The target was a DUF3303 domain-containing protein from Chloroflexota.

Target sequence: MLFISKYKVNTEFMRDCVSRFVNQDPAAEFPEGLNLVGRWHAAGDTWGVIITETDNASLITEWAMKWSDVCEISTVPALDDEGIGPVAHAWVQTLN

Starting nanobody, numbered sequentially along the chain: EVQLVESGGGLVQAGGSLRLSCVASGIDISRNEMAWYRQPPGNERDWVATIIDRFRHYADSVKGRFTVSRDNAKNTLYLQMNSLEPEDTATYYCWDRYANIWGQGTLVTVSS

In silico complex, binder last:
């Protein structure tokens, strides 16, 4: 299942957050079973978007809690085109 | 199938040099965050170096001696190891962030 997370770093904690991000062990950033699909950082601001995939939502909480001291993270389930396409096509057929 | 295959390990005398290769198949590594790790005999796997696009970051123990690089045309990650020391003896692994997979490793033995 895909998830979309939006993070926002509080400017007060920016030094701590960026330092931790740069100095961490990259392979240990995400718990086993939580796979990074893509990550985008806003150019010129302190927020970004992270797409992950897992069958176990508790891994998202585990990951997010490691950063809760330096940023706010909001996560929802997500669909790609393959996931949303059939639902959207079926819905449109009901509009006639 | 996504696969990483390390090669280029071997026996080398202290002060010598080796270049390790990590060939990727089933994924395009050209912009991916990739890293080298090493596992000394009887010890845990340690981070060695990371490459993200044009940026490179090194563990303090290898800084100035090791260089990570990538050849996008060959879909291959490299680790150039210079001034090797007996403490560099380990099995070396490459790792790709997005595939979240490891290679099988290549053994480097540095004799004094």
């Amino acid at each position: 299942m895909l998830f979309i997370s939006k993070y926002k770093v509080n400017t007060e904690f920016m030094r701590d957050c960026v330092s931790r991000f740069v100095n961490q062990d990259p392979a240990a950033e995400f718990p086993e079973g939580l796979n990074l699909v893509g990550r985008w950082h806003a150019a010129g601001d302190t927020w970004g978007v992270i797409i992950t995939e897992t069958d176990n939502a508790s891994l998202i909480t585990e990951w997010a809690m490691k950063w809760s001291d330096v940023c706010e993270i909001s996560t929802v389930p997500a669909l790609d085109d393959e996931g949303i396409g059939p639902v959207a096509h079926a819905w449109v057929q009901t509009l006639n | 199938e996504v696969q990483l295959v390390e090669s280029g390990g071997g026996l080398v005398q202290a002060g010598g040099s080796l270049r390790l290769s990590c060939v990727a198949s089933g994924i395009d590594i050209s912009r991916n965050e990739m890293a080298w790790y090493r596992q000394p005999p009887g010890n845990e796997r340690d981070w060695v170096a990371t490459i993200i696009d044009r940026f490179r970051h090194y563990a303090d123990s290898v800084k100035g001696r090791f260089t990570v690089s990538r050849d996008n045309a060959k879909n291959t990650l490299y680790l150039q190891m210079n001034s090797l020391e007996p403490e560099d003896t380990a099995t070396y692994y490459c790792w790709d962030r997005y595939a979240n997979i490891w290679g099988q490793g290549t053994l480097v033995t540095v004799s004094s």

All structures and binding outcomes described here were computed rather than measured.

The first step introduced H57→L/R97→Y into the binder's CDR2 and CDR3. The starting design had no reliable placement on the target, so neither original residue had assignable contacts. These mutations shifted predicted binding unfavorably. The variant's placement was also uncertain, leaving the loss unexplained.

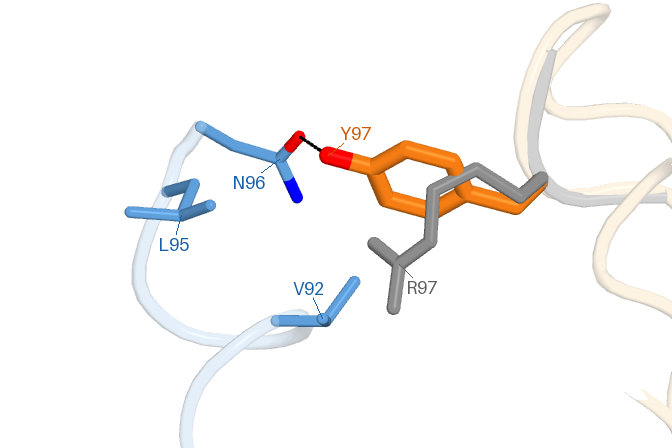
Binder R97→Y near target V92, L95 and N96, with the old binder superposed on the new pose (old side chain gray, new orange, target residues blue). Each close-up shows one of several predicted models, with close polar atoms joined by dashes; the description keeps to bonds found in a majority of the models.

T50→S/N100→Y trimmed a CDR2 side chain and added an aromatic ring to CDR3, again at positions with no known partners. The change seemed to hurt predicted binding, and no dependable complex emerged to suggest why.

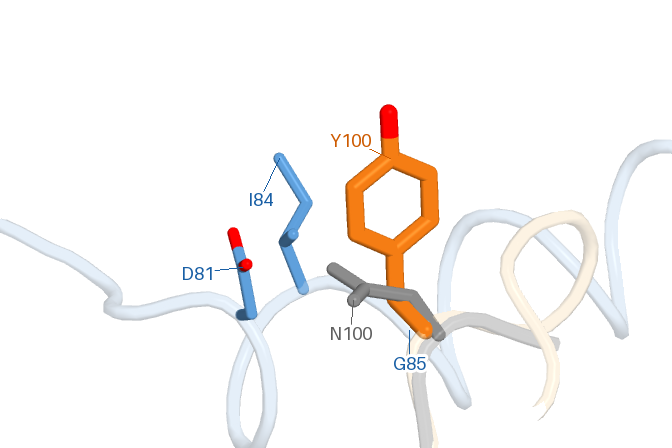
Binder N100→Y near target D81, I84 and G85, with the old binder superposed on the new pose.

T50→E/W95→F put an acid in CDR2 and a smaller aromatic in CDR3 of the same unplaced parent. The variant showed reduced binding in the prediction, and its contacts could not be established either.

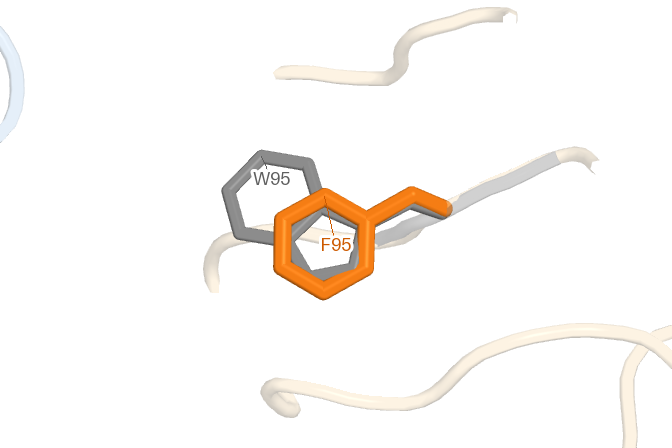
Binder W95→F, with the old binder superposed on the new pose and no target residue close enough to draw.

Y98→D/N100→R replaced two neutral CDR3 residues, whose partners were likewise unknown, with opposite charges. This rendered the binder less potent in the model. Its position remained unresolved, and the starting design stayed the parent.

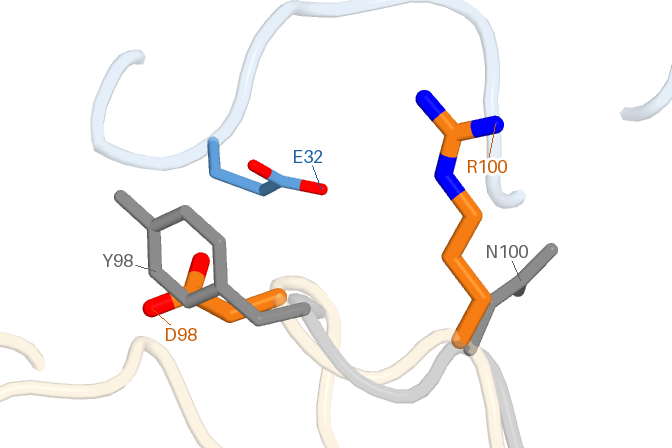
Binder Y98→D/N100→R near target E32, with the old binder superposed on the new pose.

I52→T/F55→W made one CDR2 residue smaller and more polar and enlarged the ring system of another; neither had defined contacts beforehand. The model suggested higher affinity than before, and the variant became the parent. The binder now had an interpretable pose, with CDR3 against target P26, E29 and L36. Neither T52 nor W55 touched the target consistently, so any benefit may have been indirect, perhaps through the shape of the loop.

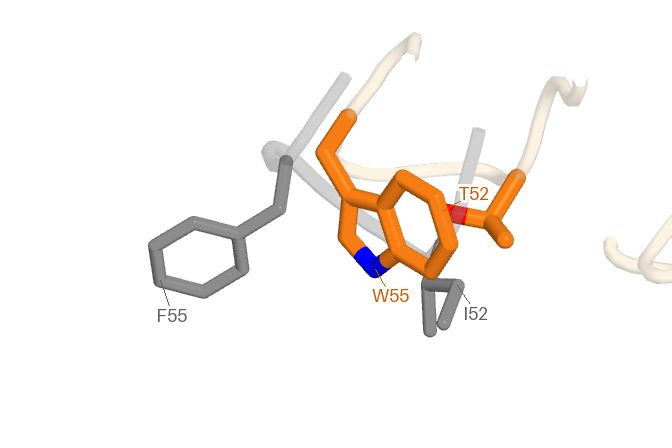
Binder I52→T/F55→W, with no target residue close enough to draw.

The next step tested E33→Y/Y98→W. In the parent, E33 of CDR1 grazed target P26, while Y98 rested against target L36 and V37. The pair shifted predicted binding sharply for the worse, and the defined pose was lost. Larger rings may have crowded the interface, although their effects could not be separated.

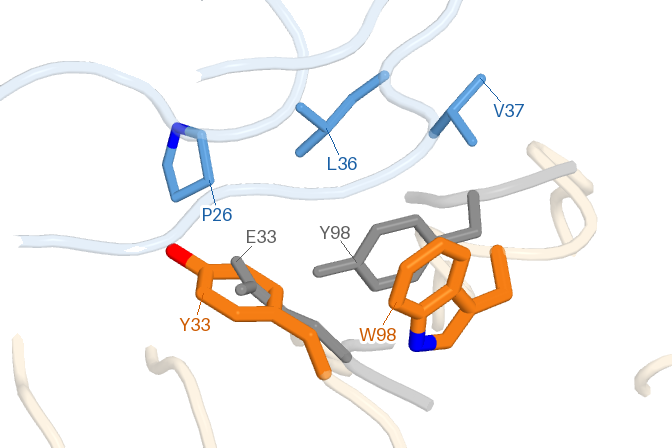
Binder E33→Y/Y98→W with target P26, L36 and V37.

E33→L/N100→L substituted leucine for two polar residues that only brushed target P26 and N35, respectively. The change appeared to hurt modelled binding greatly, leaving no reliable pose. Such slight contacts hardly explained the loss, though this step and the previous one together hinted that binder E33 mattered more than it seemed to.

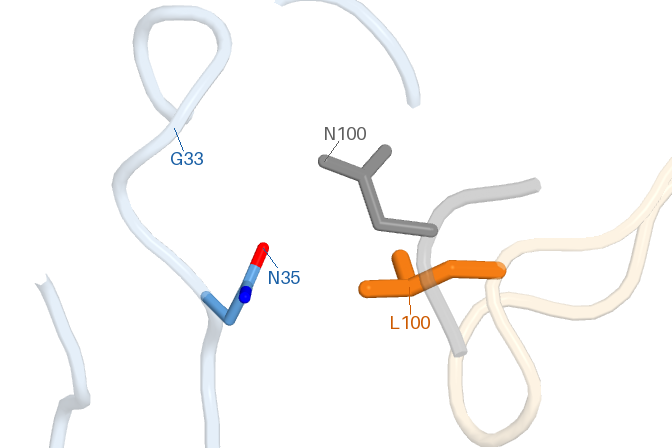
Binder N100→L with target G33 and N35.

R97→G/Y98→R altered adjacent CDR3 residues. Binder R97 hydrogen-bonded to the backbone of target P26, lay against P26 and L36, and formed a salt bridge with E29, despite the nearby positive charge of target R39. Y98 leaned on target L36 and V37. The variant showed greatly reduced predicted binding and could not be placed with confidence. Glycine could supply none of the arginine's side-chain interactions, and an arginine one position along apparently did not compensate.

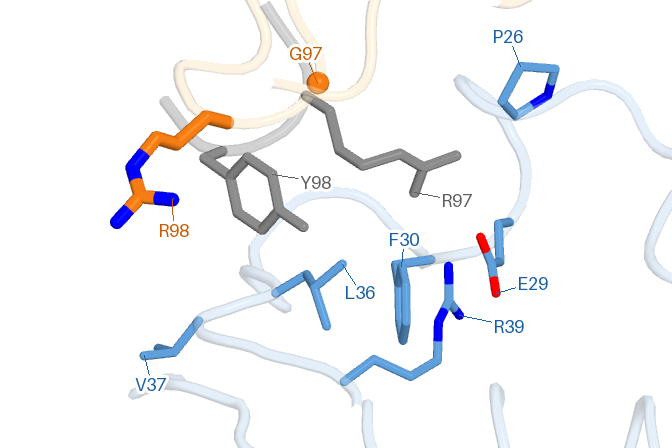
Binder R97→G/Y98→R with target P26, E29, L36, V37 and R39.

R97→H/Y98→T exchanged the residues making those same contacts for shorter polar ones. It rendered the binder far less potent in the model, with no settled pose. Histidine is mostly uncharged at neutral pH and has less reach than arginine, so it probably could not sustain the bridge to target E29.

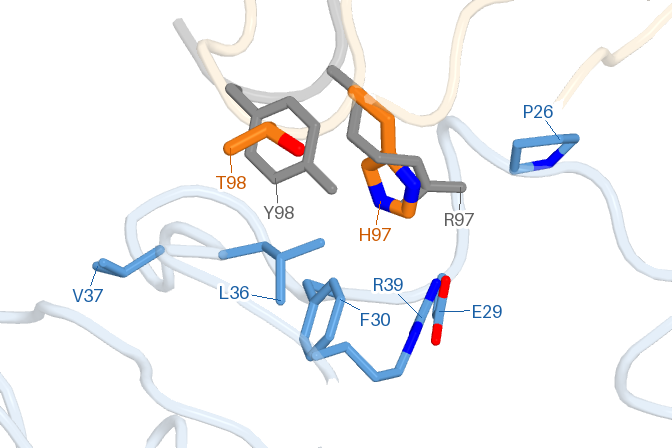
Binder R97→H/Y98→T with target P26, E29, L36, V37 and R39.

R97→K/N100→P kept a positive charge at the position facing target E29 and placed proline where the binder had skimmed target N35. Modelled affinity was lower than the parent's, and the pose became uncertain. The loss was milder than in the two preceding steps, consistent with the charge being useful. Lysine may have lacked arginine's hydrogen-bonding geometry, or proline may have distorted CDR3.

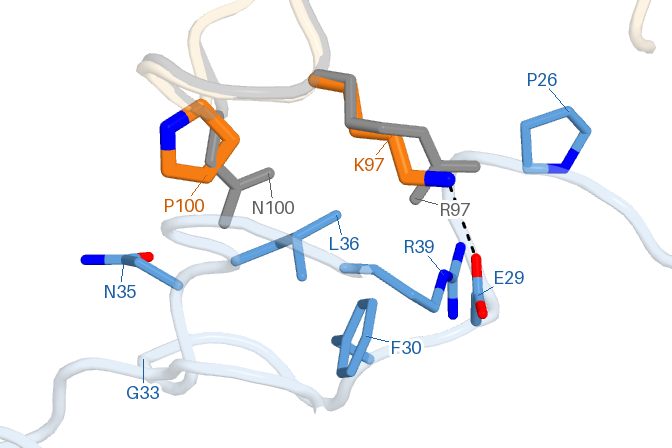
Binder R97→K/N100→P with target P26, E29, N35, L36 and R39.

D53→G/H57→R changed two CDR2 residues that had no persistent contact with the target. Placed in the parent, the pair produced a large favorable shift in predicted binding and was carried forward. G53 remained without a regular partner and R57 only grazed target V22, but contacts appeared elsewhere: binder W47 with target D25, T50 with target P26, and W55 with target F21. Glycine's flexibility or the more positive charge may have let CDR2 settle against this acid-bearing stretch, although neither mutation could be credited alone.

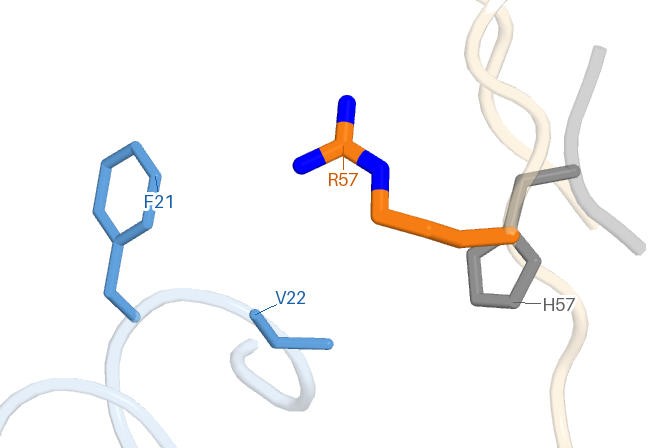
Binder H57→R with target F21 and V22.

R97→G/Y98→W was made in this new parent, where R97 retained its contacts with target P26, E29 and L36, and Y98 lay on L36. The change seemed to hurt predicted binding severely, and no trustworthy pose remained. The added contacts around CDR2 were apparently unable to offset the altered CDR3.

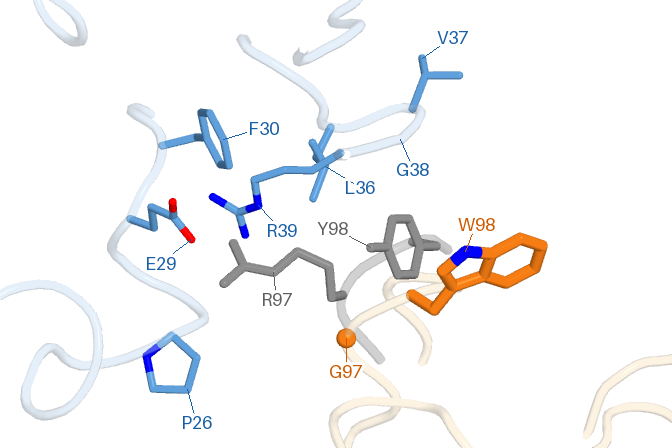
Binder R97→G/Y98→W with target P26, E29, L36, V37 and R39.

R97→L/Y98→E replaced the same salt-bridging arginine and its neighbor on target L36 with a hydrophobic residue and an acid. The variant showed much weaker computed binding and no clear placement. Leucine might have mimicked the arginine's aliphatic stem, but its side chain could offer neither a hydrogen bond nor a charge.

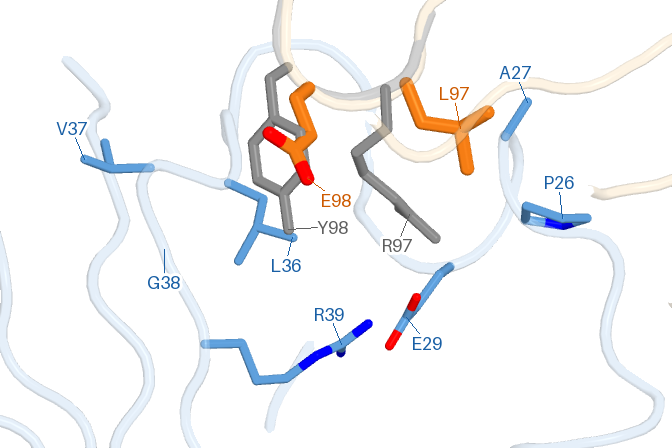
Binder R97→L/Y98→E, superposed on the parent's pose, with target P26, A27, E29, L36 and R39.

T50→Y/R97→I changed two residues that both touched target P26, the arginine also engaging E29 and L36. The mutations rendered the binder far less potent in the prediction, and its pose was unresolved. Isoleucine lacked the arginine's polar end, while tyrosine may have been too bulky for the space beside the target proline.

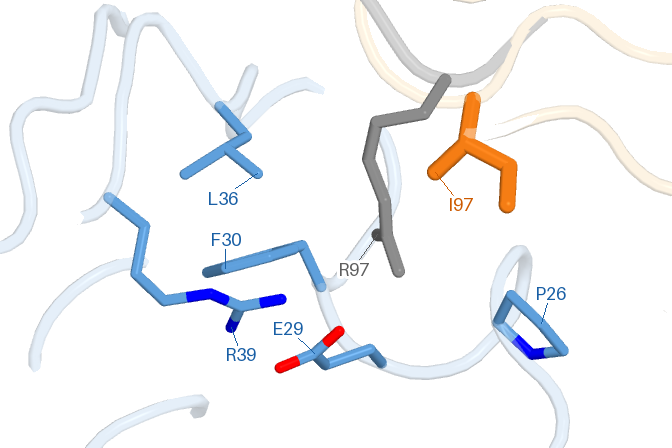
Binder R97→I, superposed on the parent's pose, with target P26, E29, F30, L36 and R39.

D28→N/R57→Y neutralized a CDR1 acid with no regular target partner and replaced the arginine that brushed target V22. The model put affinity far lower than before and no longer placed the binder reliably. The parent's contacts did not account for so large a loss, although it was compatible with R57 having contributed to the earlier gain.

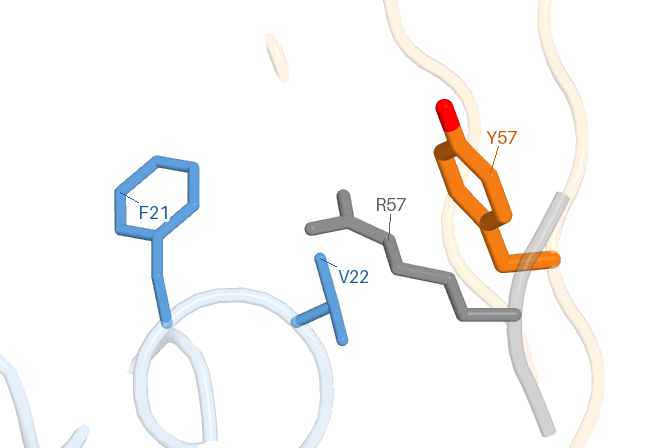
Binder R57→Y with target F21 and V22.

R56→T/Y98→K removed a CDR2 arginine that made no lasting contact and exchanged the tyrosine on target L36 for lysine. In the parent, these mutations shifted predicted binding favorably, and they were kept. Neither new residue touched the target steadily, but binder W47 gained a contact with target N23, perhaps through a small change in orientation. The ring at position 98 thus appeared dispensable here, suggesting that earlier losses involving it may have owed more to the accompanying mutations.

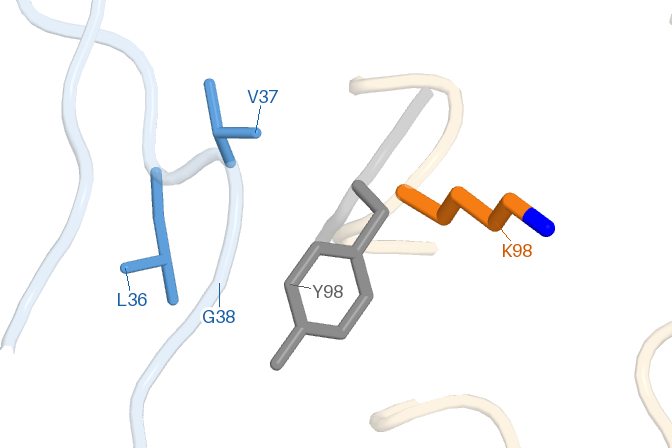
Binder Y98→K with target L36, V37 and G38.

The best design overall carried I52→T/D53→G/F55→W/R56→T/H57→R/Y98→K. Its predicted binding was far better than that of the starting design, and its interface was modelled with moderate confidence.

Final sequence: EVQLVESGGGLVQAGGSLRLSCVASGIDISRNEMAWYRQPPGNERDWVATITGRWTRYADSVKGRFTVSRDNAKNTLYLQMNSLEPEDTATYYCWDRKANIWGQGTLVTVSS

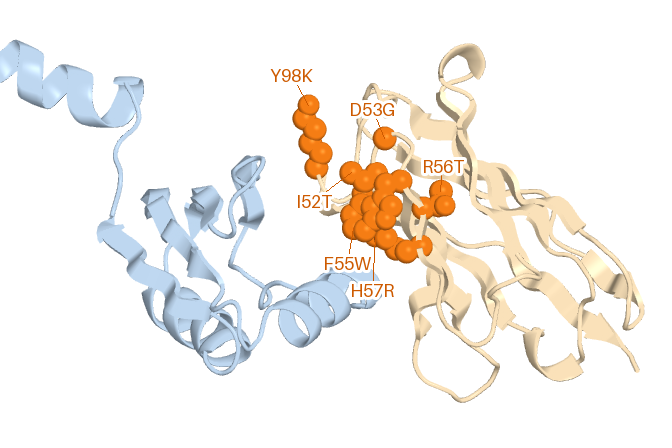
The whole final complex, with the target pale blue, the binder pale orange and side chains that differ from the start as orange spheres.

The predictions favored a largely aromatic binder surface around target residues F21 to E29. Binder Y37, W47 and W95 surrounded target P26 together with the small T50, in keeping with the tendency of proline to lie against aromatic rings. Framework Y37 also hydrogen-bonded to target D25 and the backbone of A27, and W47 extended over target N23 and D25. Binder W95 and W102 met target A27, while W55 covered target F21 and V22.

At binder position 97 the predictions favored arginine, which could combine a hydrogen bond to the target P26 backbone, packing against L36 and a salt bridge with E29. Every variant lacking it fared worse, although each carried a second mutation. In CDR2 they favored small residues at 52, 53 and 56 alongside W55 and R57, as a combination, while position 98 did not require a ring. They argued against replacing R97 and, more tentatively, against bulk at 50, tyrosine at 57, or hydrophobic replacements for binder E33, even though that acid lay close to the like charge of target E29.